# Walking a Three-Helix Minibinder Across a DUF3006 Domain

Target, a DUF3006 domain-containing protein from Desemzia: MKAILDRIEEGKAVLLIQDVEKEWIIDKNHLPHGSNVGDWLTIQITEGRISDMTIDQALTQEKKKTAEDLLTSIRKQPKGSKFKRK

Starting binder, a 91-residue minibinder: SAQEIKRELKRQLEEFVRIVKEDYPDEDTPVEDDPELQKKAERLRLILEALIQFHPPIEKKLKEPIEEARKGGLTAREMIKIAEKALEVLR

Predicted complex (target, then binder):
């Protein structure tokens, strides 16, 4: 299954699972070496526990690129406010 | 970085809520009747699509509110509700 490394707080890594509405909180030392916030991980579950965890670099780059392109589009939108701000 | 992108998208979402509440205080304005609100709806769509890349639960948690808004006709109120739900998911 796939999860994203959402944040690291006080020695804990928070993982957001792709297909369910929950977070997994693990010790950050269980992360694959070289993990960064925003990396997608492939997680193997055996008998109700994590048996393997690896960085999916291709998925990580694909998701990052998609979001960057969308953010660029957001920044290019014409102003549509009824009243000028700032 | 991915963290910087996610933080900027959250800021964009927070700004969206503030602006729509300021511009549409009665909140019952239908999107289909207001070209400026239509532009804001497109902006919201783009923000949410980008956030889904970094926060998978948003897509599932927003599916029902979005479907209900489509059935009843999208208004400023529904857009604010959708954006606020997304912010709640992002904490």
């Amino acid at each position: 299954m796939k999860a994203i490394l959402d944040r690291i707080e006080e020695g804990k890594a928070v993982l957001l699972i792709q297909d369910v509405e929950k977070e997994w909180i693990i010790d950050k030392n269980h992360l694959p070496h070289g993990s960064n916030v925003g990396d997608w991980l492939t997680i193997q579950i055996t008998e109700g526990r994590i048996s393997d965890m690896t960085i999916d670099q291709a998925l990580t780059q694909e998701k990052k690129k998609t979001a960057e392109d969308l953010l660029t589009s957001i920044r290019k939108q014409p102003k549509g406010s009824k009243f000028k701000r700032k | 970085s991915a963290q910087e992108i996610k933080r900027e998208l959250k800021r964009q979402l927070e700004e969206f809520v503030r602006i729509v509440k300021e511009d549409y205080p009665d909140e019952d304005t239908p999107v289909e009747d207001d070209p400026e609100l239509q532009k804001k709806a497109e902006r919201l769509r783009l923000i949410l699509e980008a956030l889904i890349q970094f926060h998978p639960p948003i897509e599932k948690k927003l599916k029902e509110p979005i479907e209900e808004a489509r059935k009843g006709g999208l208004t400023a109120r529904e857009m604010i509700k959708i954006a606020e739900k997304a912010l709640e998911v992002l904490r």

## The site

The binder lies against one long helix of the target, roughly Lys63 to Arg75. This helix offers nonpolar side chains (Ala67, Leu70, Leu71, Ile74) among positively charged ones. Beside it are strand residues Ile4, Asp6, Leu16 and Trp40, a loop from Gln18 to Glu23 that carries several acids, and a lysine-rich tail after Gln77.

Binder helices 1 and 2 cover the target's helix, while the start of helix 3 reaches the strands and the acidic loop. Each mutation was tried on the best design so far. Every structure and ranking here is a model's opinion of the interface; none was measured at the bench.

## Helix 2 beside Ile74, and the binder's tail

Trial 1 made Leu46Gln, in helix 2, and the variant ranked worse than the starting design in the prediction. Leu46 had rested against the target's Ile74. Gln46 kept that contact and added a hydrogen bond to Gln77, yet this did not compensate. A likely reason is that a polar amide suits nonpolar Ile74 less well than leucine does. The starting design remained the best.

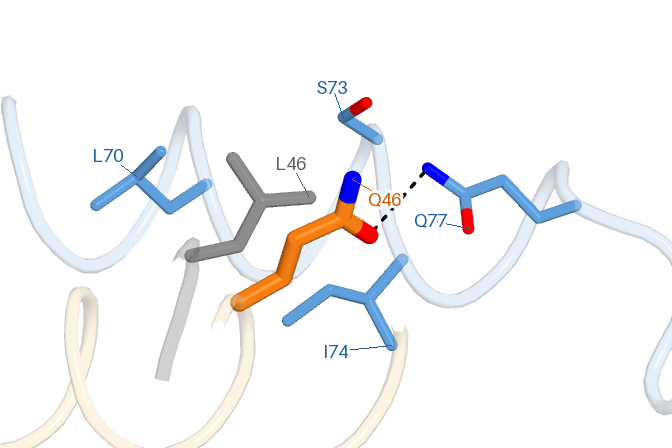
Leu46Gln beside the target's Leu70, Ser73, Ile74 and Gln77, with the old side chain in gray, the new one in orange and the target in blue. In every panel, a dashed line is a polar contact in that particular model; the text counts only contacts that most of the models share.

Trial 2 made Arg43Val, one turn earlier in helix 2, and the predicted ranking hardly moved. Arg43 had hydrogen-bonded to the backbone of the target's Ile74 and to Gln77. Valine cannot form such bonds with its side chain and kept only contact with Gln77. Those bonds may therefore have counted for little in the prediction. The mutation was not kept.

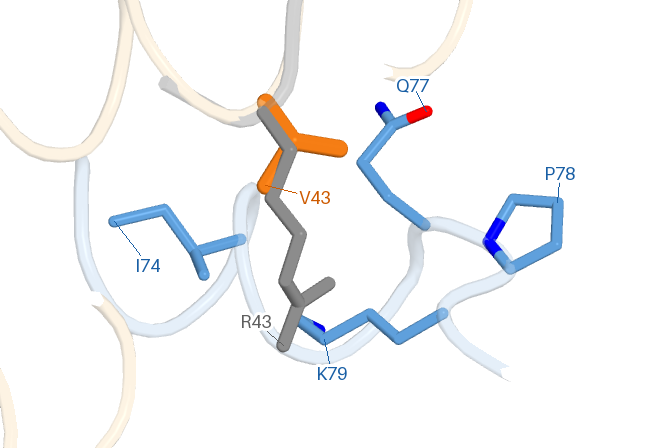
Arg43Val near the target's Ile74, Gln77, Pro78 and Lys79.

Trial 3 made Glu36Asp, near the start of helix 2, and came out level with the best design so far. Glu36 only grazed the target's Gly80 and Ser81, and Asp36 only grazed Lys82. Both are acids at the fringe of the site, so a small effect is unsurprising. The binder's Lys40 gained a hydrogen bond to the backbone of Gly80, with no visible benefit. Glu36 stayed.

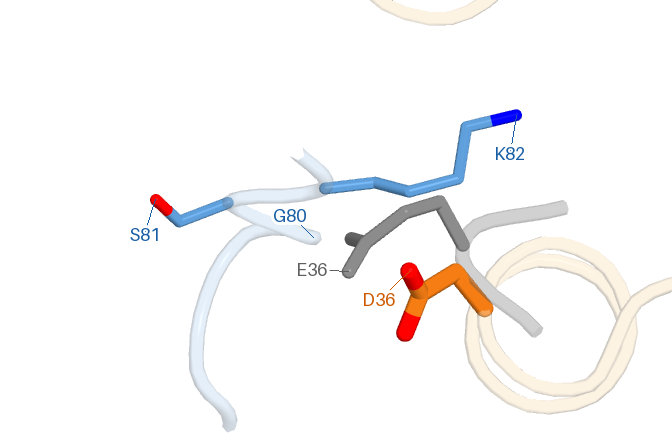
Glu36Asp by the target's Gly80, Ser81 and Lys82.

Trial 4 made Arg91Tyr, at the binder's last residue, and again the ranking was about the same. Neither side chain held a steady contact with the target, which probably explains the lack of change. Arg91 stayed.

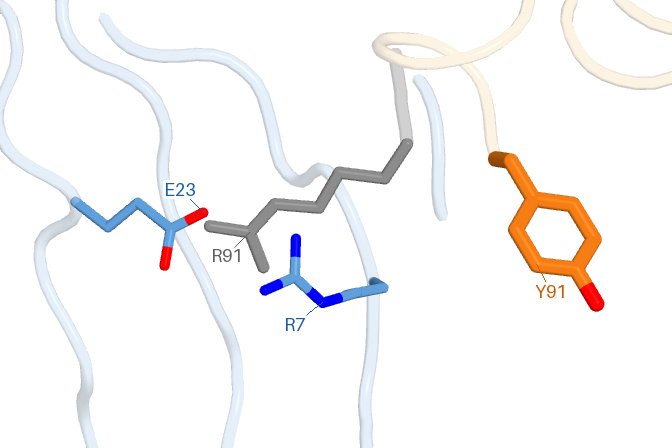
Arg91Tyr, with the target's Arg7 and Glu23 drawn.

## Where helix 3 begins

Trial 5 made Pro57Leu, at the start of helix 3, and the variant came out ahead in the prediction. Pro57 had touched the target's Leu16; Leu57 lay against Glu21 instead. Around it, the neighboring Pro56 took up contact with Leu16, and the backbone of Gln53 formed a hydrogen bond to Trp40, while Ile5 lost its contact with Lys64. The gain may come from this rearrangement as much as from leucine itself; the contacts do not settle it. Pro57Leu was carried forward.

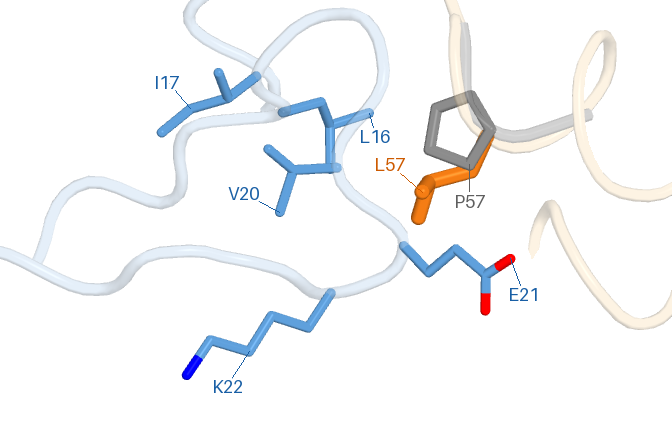
Pro57Leu near the target's Leu16, Ile17, Val20, Glu21 and Lys22.

## Charged and polar edges of helices 1 and 2

Trial 6 made Glu42Asp, in helix 2, and predicted affinity stayed about where it was. Both acids made only glancing contact with the target's Gln77. The charge was unchanged and the contact was slight, which fits the flat result. Glu42 stayed.

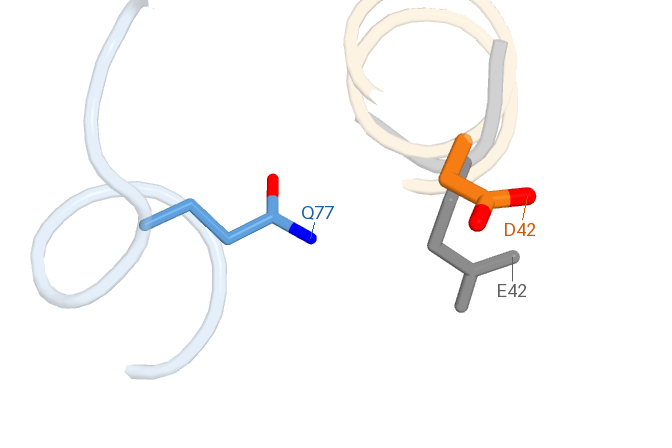
Glu42Asp beside the target's Gln77.

Trial 7 made Lys6Asn, in helix 1, and the variant was expected to be a weaker binder than the best design so far. Lys6 had formed a salt bridge with the target's Asp6. Asn6 carries no charge and found no steady partner. Losing that charge pairing is the simplest explanation, although the Gln53 backbone bond to Trp40 and the contact between the binder's His55 and Leu16 also disappeared. Lys6 stayed.

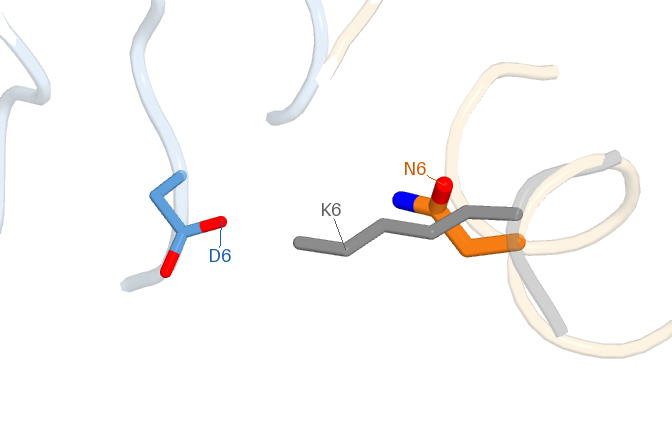
Lys6Asn facing the target's Asp6.

Trial 8 made Asp23Glu, near the end of helix 1, and ranked about the same. In the best design so far, Asp23 lay against the target's Lys82; Glu23 made only a passing contact with Lys84. Either acid suits this lysine-rich stretch by charge, which may be why the swap mattered little. Asp23 stayed.

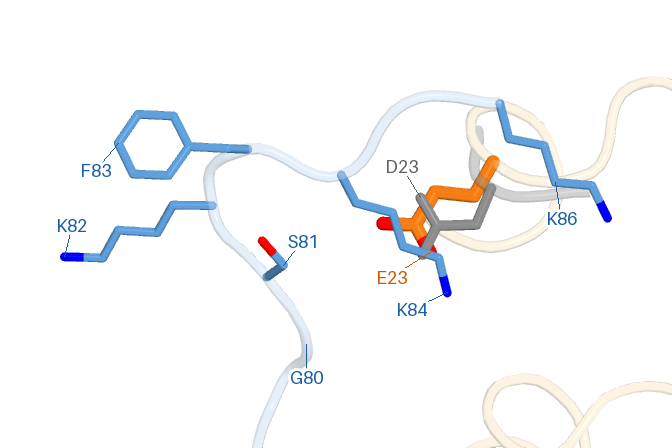
Asp23Glu by the target's Gly80, Ser81, Lys82, Phe83, Lys84 and Lys86.

Trial 9 returned to position 43 with Arg43Leu, and once more the prediction showed no real difference. Arg43 had hydrogen-bonded to the backbone of the target's Ile74 and Gln77. Leu43 gave that up for contacts with Ile74, Gln77 and Lys79. Elsewhere, Glu15 lost a salt bridge with Lys79, while Asp23 gained a hydrogen bond to Ser81. With valine and leucine both level with arginine, this position appears tolerant. Arg43 stayed.

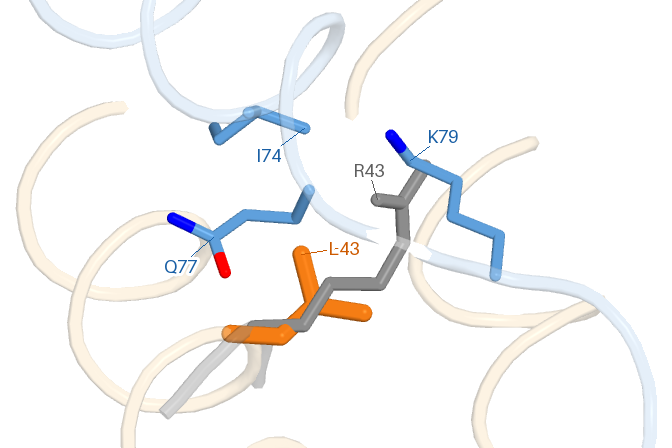
Arg43Leu among the target's Ile74, Gln77 and Lys79.

## The end of helix 2 and the turn into helix 3

Trial 10 made Gln53His, near the end of helix 2, and ranked worse in the prediction. Gln53 touched the target's Lys63, Thr66 and Ala67, and its backbone bonded to Trp40. His53 kept everything except the contact with Ala67. That is a small loss, and it does not clearly account for the drop. Gln53 stayed.

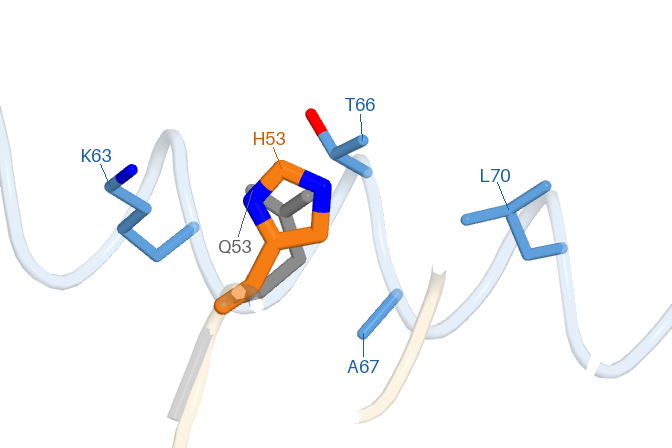
Gln53His over the target's Lys63, Thr66, Ala67 and Leu70.

Trial 11 made Pro56Gln, at the start of helix 3, and predicted affinity fell sharply. Pro56 had sat among the target's Ile4, Leu16, Gln18 and Trp40; Gln56 kept only Trp40. The Gln53 backbone bond to Trp40 was lost too. A polar side chain is probably a poor replacement in this largely nonpolar pocket. Pro56 stayed.

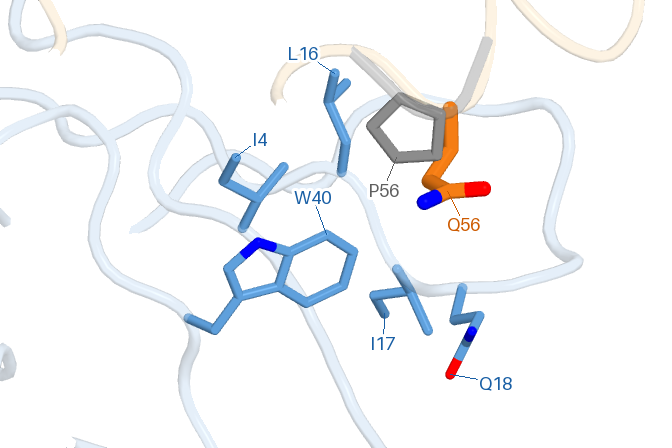
Pro56Gln near the target's Ile4, Leu16, Ile17, Gln18 and Trp40.

Trial 12 made Gln53Glu, and this variant also fell behind the best design so far in the prediction. Glu53 kept the contacts with the target's Lys63, Thr66 and Ala67 and even added a salt bridge with Lys63, but the backbone bond to Trp40 was gone. Since Ala67 was still touched, losing it cannot be the whole story at this position. The contacts leave the preference for glutamine unexplained. Gln53 stayed.

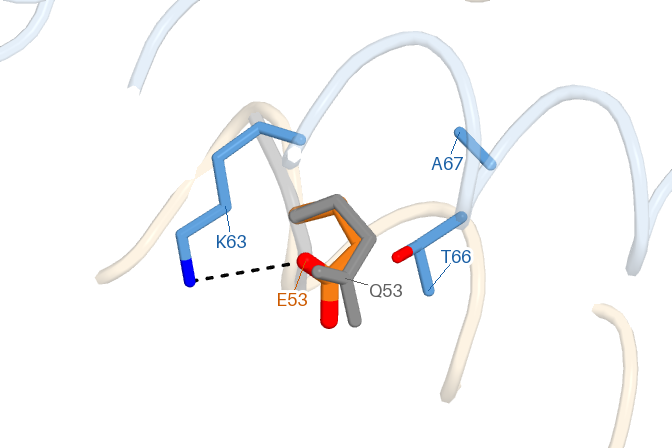
Gln53Glu beside the target's Lys63, Thr66 and Ala67.

Trial 13 made Phe54Leu, next door in helix 2, and the variant ranked better. Phe54 had touched the target's Ile4, Lys64 and Ala67; Leu54 touched Lys63 and Ala67. The Gln53 backbone bond to Trp40 was lost here as well, so that bond does not track the ranking by itself. Glu8 gained contact with Arg75, and Lys60 with Asp19. Perhaps the smaller nonpolar side chain sits more easily beside Ala67, but the contacts do not prove it. Phe54Leu joined Pro57Leu in the best design so far.

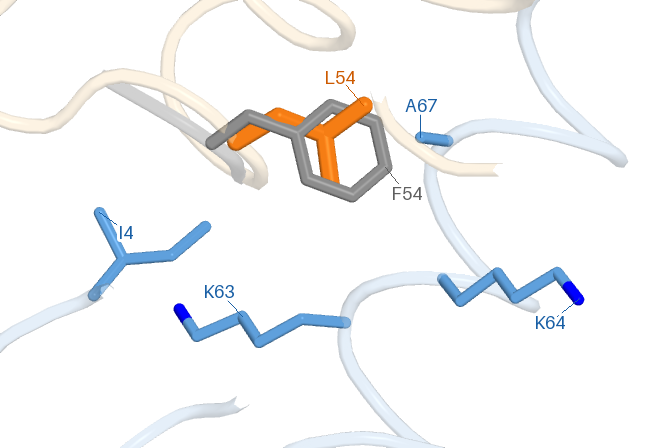
Phe54Leu near the target's Ile4, Lys63, Lys64 and Ala67.

## Around Leu70 and Arg75, and the loop after helix 1

Trial 14 made Glu49Ile, in the middle of helix 2, and was predicted to bind more strongly than the best design so far. Both side chains rested against the target's Leu70, and no other contact changed. The likely reason is chemical match: isoleucine is nonpolar like Leu70, whereas glutamate brings a charge. Glu49Ile was carried forward.

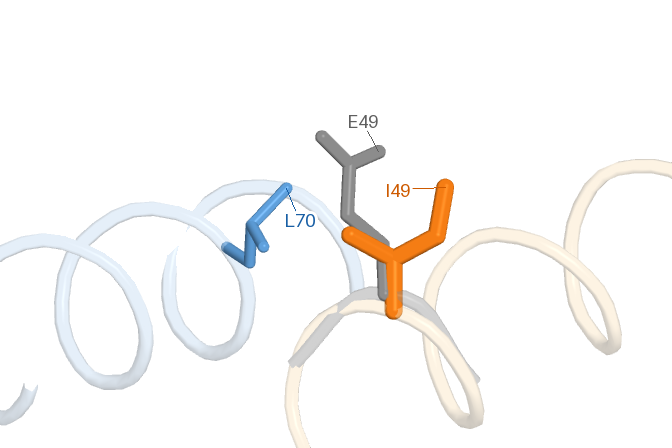
Glu49Ile against the target's Leu70.

Trial 15 made Glu8Arg, in helix 1, and came out far behind in the prediction. Glu8 had touched the target's Leu71 and formed a salt bridge with Arg75. With Arg8, the model could not settle on a trustworthy placement of the binder, so there are no new contacts to read. Putting one positive charge in front of another is a plausible cause. Glu8 stayed.

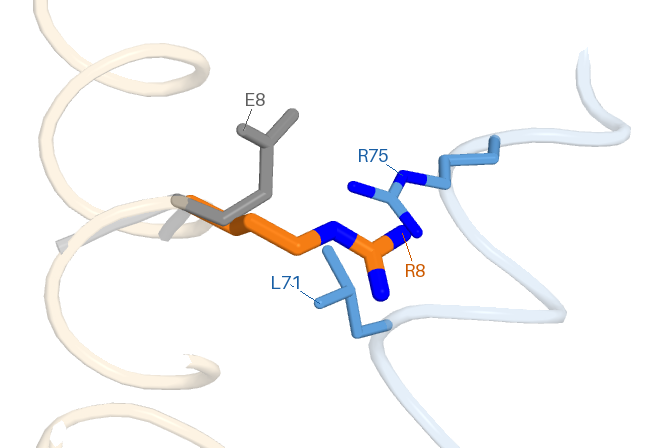
Glu8Arg, laid onto the earlier design's placement, with the target's Leu71 and Arg75.

Trial 16 made Tyr24Trp, in the loop after helix 1, and left the predicted ranking about the same. Neither aromatic ring held a steady contact with the target, so there was little for the swap to alter. Tyr24 stayed.

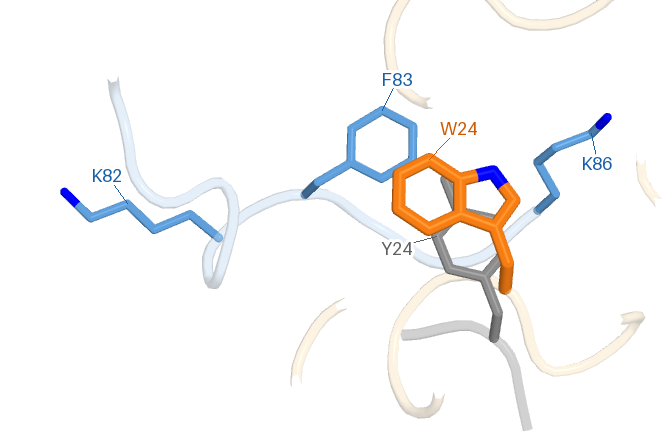
Tyr24Trp, with the target's Lys82, Phe83 and Lys86 drawn.

## The resulting design

The overall best is the design from trial 14, carrying Phe54Leu/Glu49Ile/Pro57Leu. It ranked far better than the starting design in the prediction, and its modelled interface is confident.

Final binder: SAQEIKRELKRQLEEFVRIVKEDYPDEDTPVEDDPELQKKAERLRLILIALIQLHPLIEKKLKEPIEEARKGGLTAREMIKIAEKALEVLR

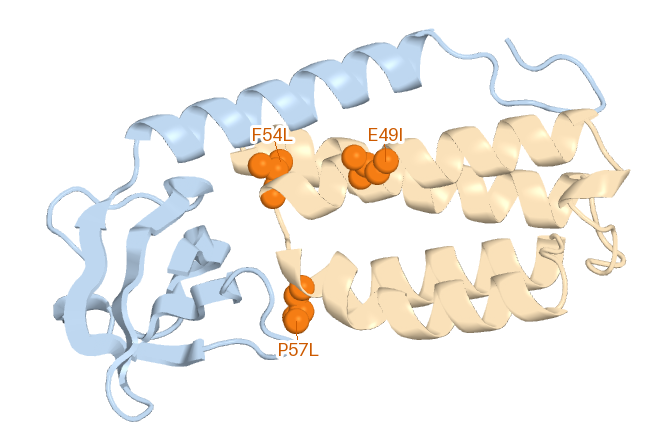
The whole final complex, with the target in pale blue, the binder in pale orange, and the side chains that differ from the start as orange spheres.

## What this target wants from a binder

The predictions favor nonpolar side chains from helix 2 along the target's helix: leucine at 46 against Ile74, isoleucine at 49 against Leu70, and leucine at 54 beside Ala67. At 53 they favor glutamine over histidine or glutamate, for reasons the contacts do not show.

Helix 1 should answer charge with charge. The predictions favor a lysine at 6 for the target's Asp6 and an acid at 8 for Arg75. Losing the first charge was costly in the prediction, and reversing the second far more so.

At the start of helix 3, they favor keeping proline at 56, among Ile4, Leu16, Gln18 and Trp40, and placing leucine at 57, though the cause of that second gain is unclear.

What to avoid, on this evidence, is a polar side chain at 46 or 56 and a positive charge at 8. Positions 23, 24, 36, 42, 43 and 91 tolerated the mutations tried, so they look like poor places to seek a stronger predicted interface.